# Changing a helical minibinder against the Rieske domain of YhfW

The binder covers a surface of short strands and loops on the Rieske domain of YhfW, a putative 2Fe-2S iron-sulfur protein from Bacillus subtilis. All structures and binding changes described here are computed predictions, not observations.

Target sequence: KPDVQFEDISPGEGKAVTINGRRAGAFRDETGCLHLVDTTCTHLGCEVEWNDSEHTWDCPCHGSRFKPSGEVVEGPAIKPLKQIDLD

Starting binder, 93 residues: GPETAEEAMRRMERIWVALLRKWLRERGIDPSRATEEDVEAFIEYMVNKRFGGDPAAMRRKFARVFAPEISGEEAERRIREALLEYLREARRR

Folding the sequences together gives this model.
């Protein structure tokens, strides 16, 4: 179940997850709040990976990097990662 | 101004080094004891996971961003060298 897979995510950390069959990333902020993003890179569709040293979502295909909440840090991507809302 | 191919390439090197570090940790491999074989296993893992098991597809994707300044083959070589340098640095500590 989705709630169980999020219990292991410490504040300040992100993790690749699956939500309803969809690849995703979960980041728990310092207040304990979860931020869910689609891990499909907005450049050309590669799956981004969590960088636990810099706390970014990094694309190994073309070097795009995204903030934990999905905003672009470095391109070639220009659009943020799609947000996933469980409400 | 716009990012150069060399700047983008160095960022890719940093990305792959961070991914290797994570990959080693998940497998319980101490970077100071990791080998060239571990680097090759990691690259093969990435080729399979992100590039459909096709190294040529990986090189074509690299070339899309770095060519003509840096070929896909040179980008792969740069990445491999960065991974090996990370291991050499880990052994110095």
């Amino acid at each position: 179940k989705p709630d169980v897979q999020f219990e292991d995510i410490s504040p300040g950390e992100g993790k690749a997850v699956t939500i309803n069959g969809r690849r995703a990333g979960a980041f728990r902020d310092e207040t304990g709040c979860l931020h869910l993003v689609d891990t499909t890179c907005t450049h050309l569709g590669c799956e981004v990976e969590w960088n636990d040293s810099e706390h970014t979502w990094d694309c190994p295909c073309h070097g795009s990097r995204f903030k934990p909440s999905g905003e672009v840090v470095e391109g070639p991507a220009i659009k943020p990662l799609k947000q996933i809302d469980l409400d | 101004g716009p990012e150069t191919a060399e700047e983008a390439m160095r960022r890719m090197e940093r990305i792959w080094v961070a991914l290797l570090r994570k990959w080693l940790r998940e497998r319980g491999i101490d970077p100071s004891r990791a080998t060239e074989e571990d680097v090759e296993a990691f690259i093969e893992y990435m080729v399979n996971k992100r590039f459909g098991g096709d190294p040529a597809a990986m090189r074509r994707k690299f070339a899309r961003v770095f060519a003509p300044e840096i070929s896909g083959e040179e980008a792969e070589r740069r990445i491999r060298e960065a991974l090996l340098e990370y291991l050499r640095e880990a052994r110095r500590r």

On the target, the P60–C61–H62 loop and neighboring G63 lie among the acidic residues E47, E49, D52, D58 and E74. Three binder helices reach this surface. Each mutant is made from and compared with the reference, the best design so far.

## The edges of the interface

R25Q changes a helix 1 arginine that forms a salt bridge with target D52. It is predicted to impair binding. Glutamine makes no lasting contact, probably because it is shorter and has no charge to attract the aspartate.

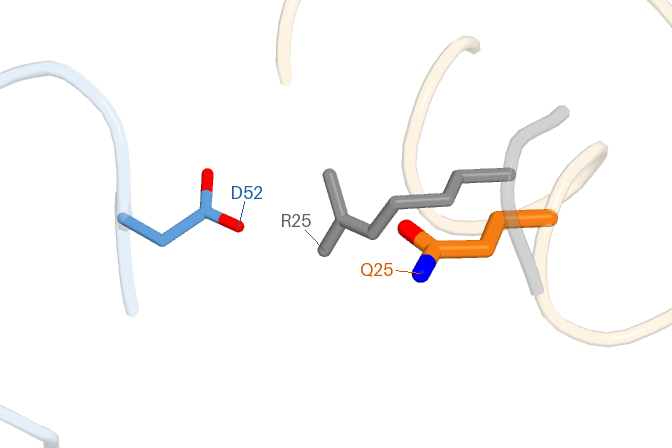
R25Q is shown by target D52, with the old side chain gray, the new one orange and target residues blue. Here and below, any dashes link polar atoms that lie close in one sampled model; the text goes by what most predictions agree on, which may be fewer bonds.

R64M replaces a helix 3 arginine resting against target L44. Predicted binding is about the same. Methionine keeps the contact, suggesting that leucine is met by the side chain's hydrocarbon portion and the charge matters little.

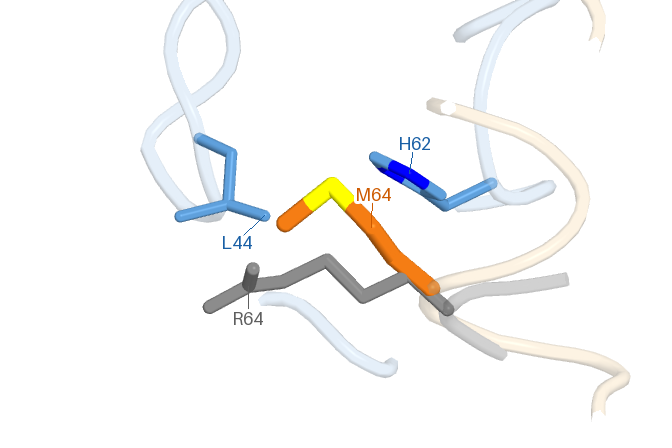
R64M is shown with target L44 and H62.

R25H returns to the arginine paired with target D52. The result is a predicted loss. Histidine, short and mostly neutral, also fails to hold a contact, so both substitutions point to a need for reach and positive charge.

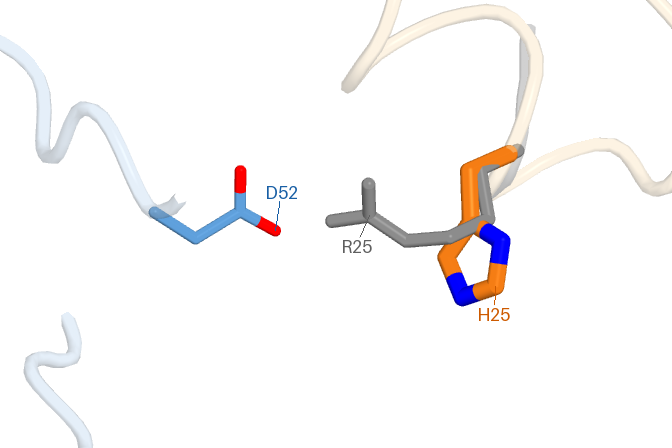
R25H is shown beside target D52.

K49L changes a helix 2 lysine that forms a salt bridge with target E49. The effect is computed to be roughly neutral. Leucine only grazes the glutamate, so this bridge seems dispensable, perhaps because binder R50 also pairs with it.

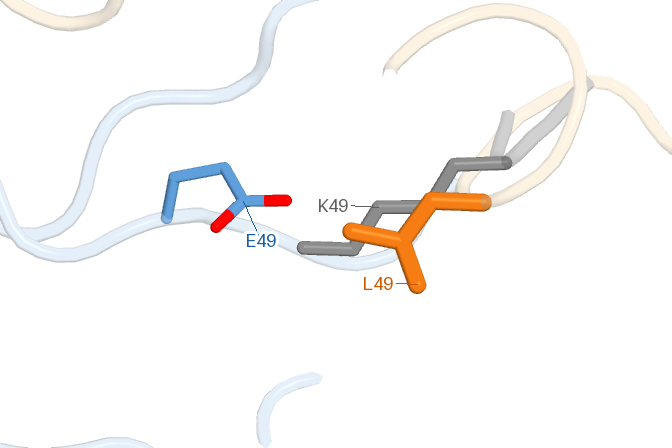
K49L is shown beside target E49.

R14N replaces a helix 1 arginine lying near the like charge of target R65. The change is computed to be unfavorable. Asparagine has no stable target contact, and binder K22 loses its hydrogen bond to the backbone of target W50. Any relief from repulsion may be outweighed by weaker attraction to nearby acids or by asparagine's poor fit in helices.

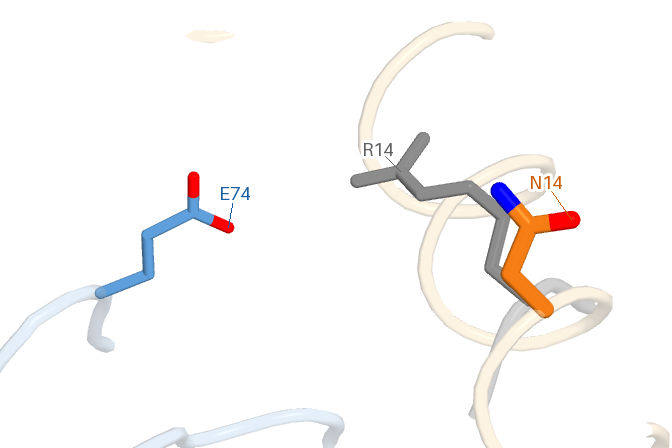
R14N is shown with target E74.

## Around the target's P60 loop

L19F changes a helix 1 leucine that leans on target E49. It is predicted to improve binding and enters the reference. Phenylalanine keeps that contact and extends to target D58 and P60, probably covering surface that leucine leaves open. Salt bridges also appear from binder R14 to target E74 and from binder K22 to target E49.

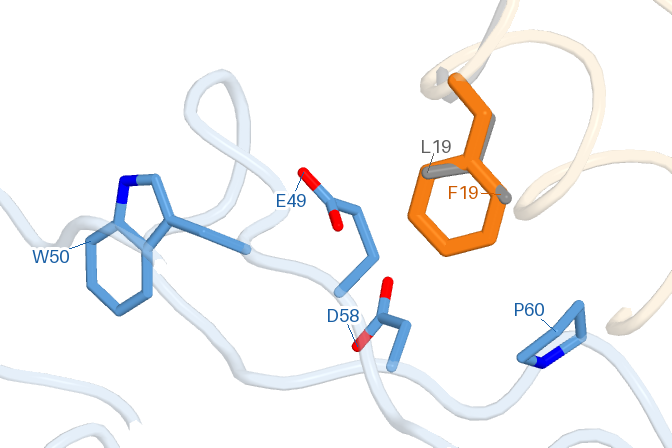
L19F is shown among target E49, W50, D58 and P60.

F62L replaces a helix 3 phenylalanine that touches target C61 in the new reference. A loss is predicted. Leucine scarcely reaches the cysteine, and the smaller side chain may also support the binder's own fold less well.

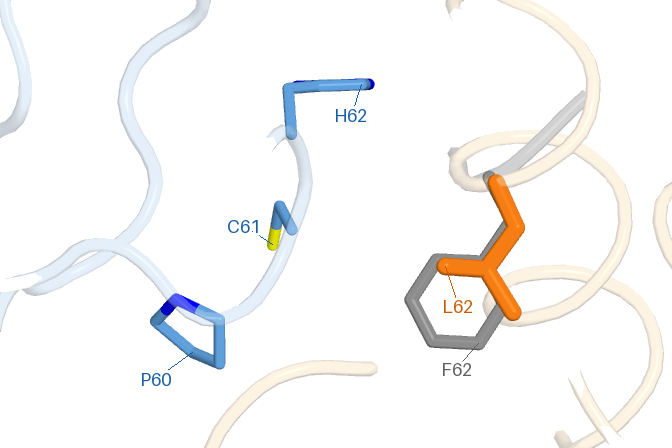
F62L is shown with target P60, C61 and H62.

I15K changes the helix 1 isoleucine seated against target D58, G63 and R65. The predicted loss is large. The mutant cannot be placed reliably on the target, so its contacts are unknown. Burying a positive charge close to target R65 is a plausible cost.

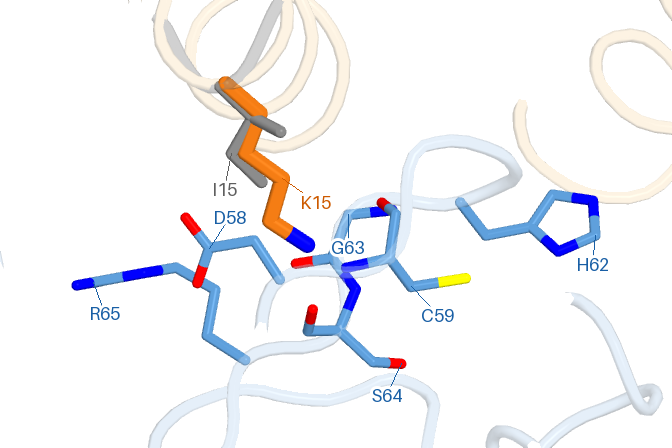
The I15K mutant is laid onto the reference's pose, with target D58, C59, H62, G63, S64 and R65.

R50Y replaces a helix 2 arginine that bridges target E47 and E49, hydrogen-bonds to the E47 backbone and touches P60. The change is computed to be favorable and joins L19F in the reference. Tyrosine lies against target E47 and P60 without the salt bridges, and binder F62 loses contact with target C61. A flat ring beside the proline may be worth more than charge pairs that compete with water.

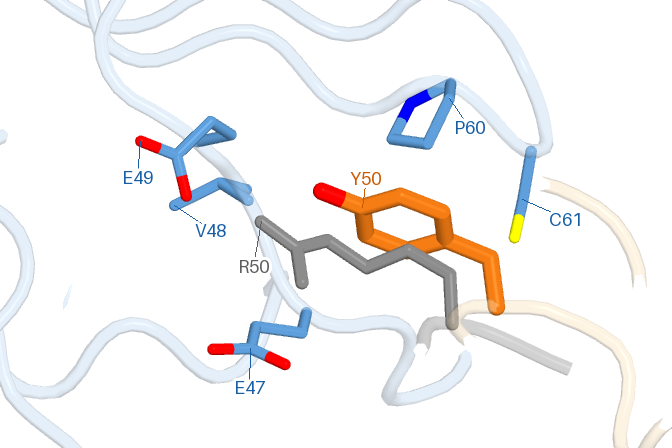
R50Y is shown with target E47, V48, E49, P60 and C61.

I15A shortens the isoleucine that meets target D58, G63 and R65. It is predicted to impair binding severely. Again the binding position is uncertain. Alanine adds no charge, so the two mutants together suggest that this site needs nonpolar bulk.

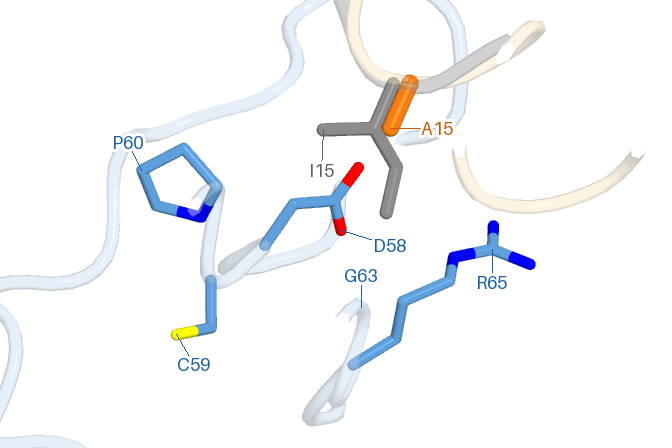
I15A is shown with target D58, C59, P60, G63 and R65.

W16N changes a helix 1 tryptophan that covers target P60 and hydrogen-bonds to its backbone. The outcome is a large predicted loss. Asparagine keeps neither contact, and binder K22, K61 and R64 also lose contacts, although binder Y50 gains some with target C46 and E47. Tryptophan probably anchors the helix by offering both a broad face and a hydrogen-bond donor.

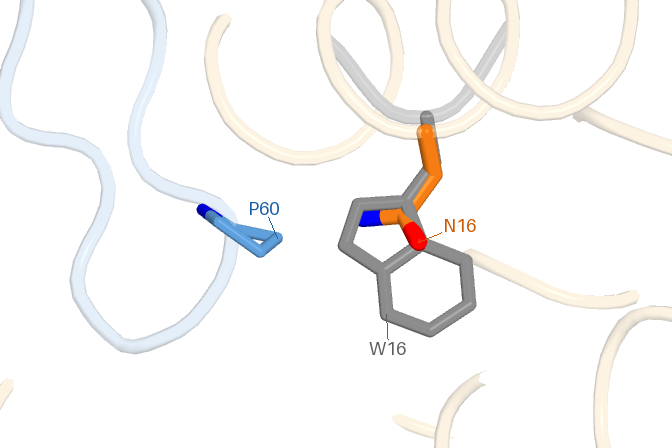
W16N is shown beside target P60.

M12N replaces a helix 1 methionine lying along target P60, C61, H62 and G63. It is computed to be unfavorable. Asparagine hydrogen-bonds to the backbone of target P60 and G63 but no longer reaches C61 or H62. The new bonds apparently do not make up for the lost nonpolar cover.

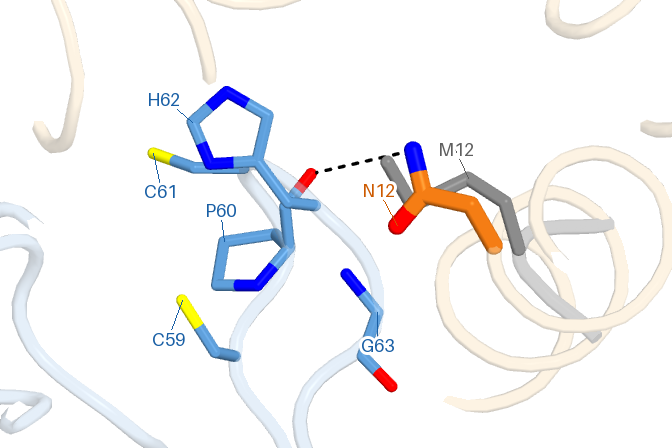
M12N is shown with target C59, P60, C61, H62 and G63.

## Along the target's E49–S53 stretch

A18Y enlarges a helix 1 alanine that only brushes target N51. The change is predicted to impair binding. Yet tyrosine lies against target W50 and N51 and hydrogen-bonds to D52 and the backbone of W50 and D52. These contacts do not explain the loss, though crowding or the removal of water from polar groups might.

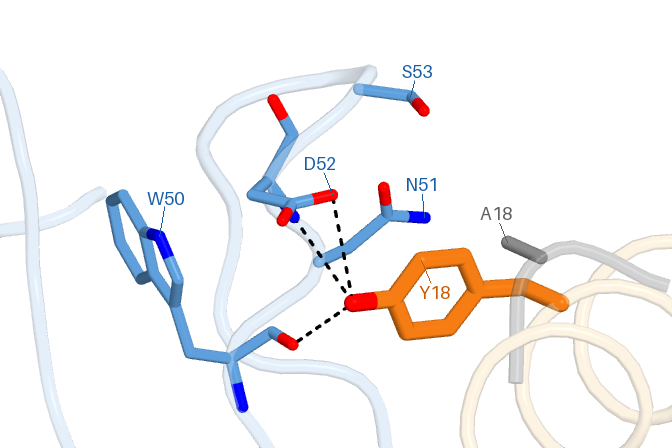
A18Y is shown with target W50, N51, D52 and S53.

K22R changes a helix 1 lysine that pairs with target E49 and hydrogen-bonds to the target W50 backbone. Predicted binding hardly moves. Arginine keeps the salt bridge and rests against the glutamate but drops the backbone bond. Either positive side chain seems adequate, and lysine stays.

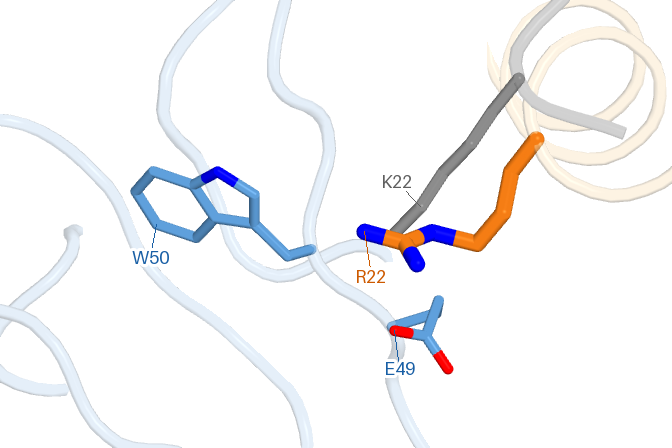
K22R is shown with target E49 and W50.

## Beside target C61 and H62

V65I enlarges a helix 3 valine in contact with target H62. No clear gain or loss is predicted, and valine stays. Isoleucine meets the same histidine, so its extra carbon appears to add little.

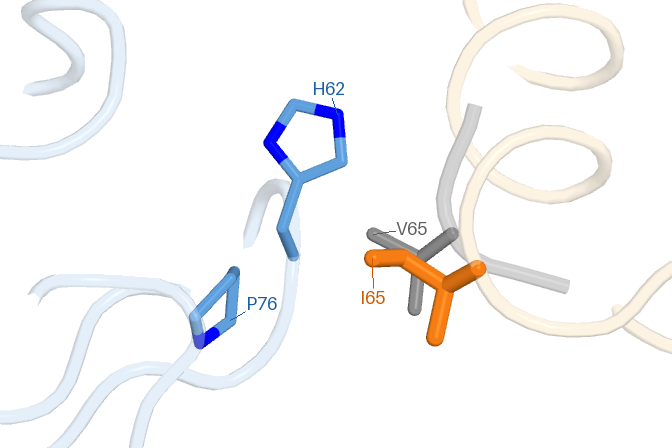
V65I is shown with target H62 and P76.

M12F puts a ring in place of the methionine along target P60, C61, H62 and G63. It is computed to be strongly unfavorable. Phenylalanine touches the same residues, while binder K22 loses its bond to the target W50 backbone. The contacts hardly account for so large a loss, but a rigid ring may fit poorly where flexible methionine can follow the loop.

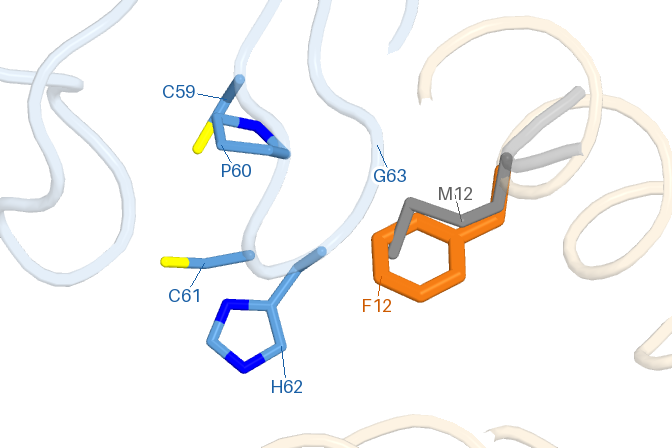
M12F is shown with target C59, P60, C61, H62 and G63.

F51M replaces a phenylalanine that touches target C61 from the loop after helix 2. It brings a predicted gain and is carried into the reference. Methionine itself keeps no regular target contact. Elsewhere, salt bridges form from binder R21 to target D52 and from binder K49 to target E47, while binder K22 and K61 lose hydrogen bonds. The same bridges appear in the neutral K22R and V65I mutants, so the contacts leave the gain unexplained.

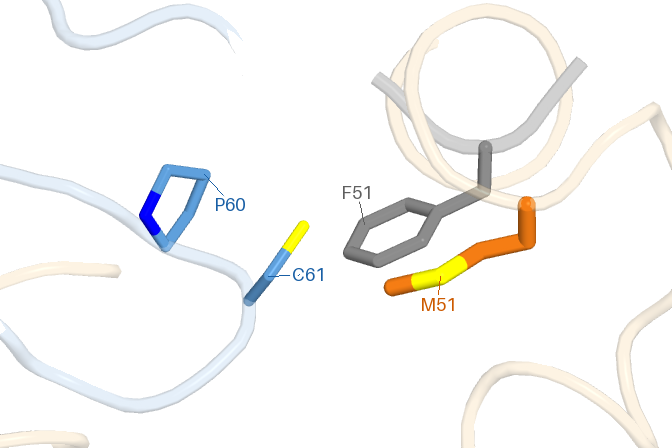
F51M is shown with target P60 and C61.

## The whole interface

The best design carries L19F, R50Y and F51M. Its predicted gain over the start is large, and its interface is modelled with confidence.

Final binder: GPETAEEAMRRMERIWVAFLRKWLRERGIDPSRATEEDVEAFIEYMVNKYMGGDPAAMRRKFARVFAPEISGEEAERRIREALLEYLREARRR

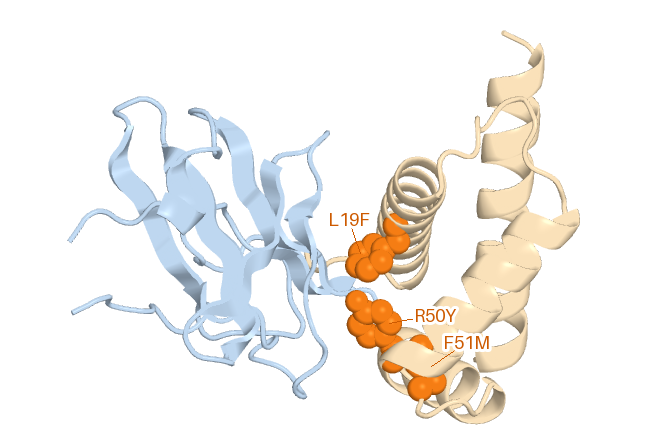
The final complex is shown with the target pale blue, the binder pale orange and the changed side chains as orange spheres.

The predictions favor close, largely nonpolar cover around target P60 and G63, supplied chiefly by helix 1. The binder does best with flexible methionine at 12, nonpolar bulk such as isoleucine at 15, and tryptophan at 16. Aromatic rings at 19 and 50 extend this cover beside the proline. Phenylalanine is preferred to leucine at 62, while methionine is preferred to phenylalanine at 51.

At the edge, the predictions favor binder arginines at 25, opposite target D52, and at 14. Binder R11 holds target G63, E74 and G75 in both the starting and final models, but its contribution is untested. Binder positions 22, 49, 64 and 65 tolerate the substitutions tried.

The changes to avoid, by these predictions, are short polar side chains at binder positions 12, 14 and 16, lysine or alanine at 15, loss of charge at 25, and bulky rings at 12 or 18. Added hydrogen bonds alone do not ensure a predicted gain on this surface.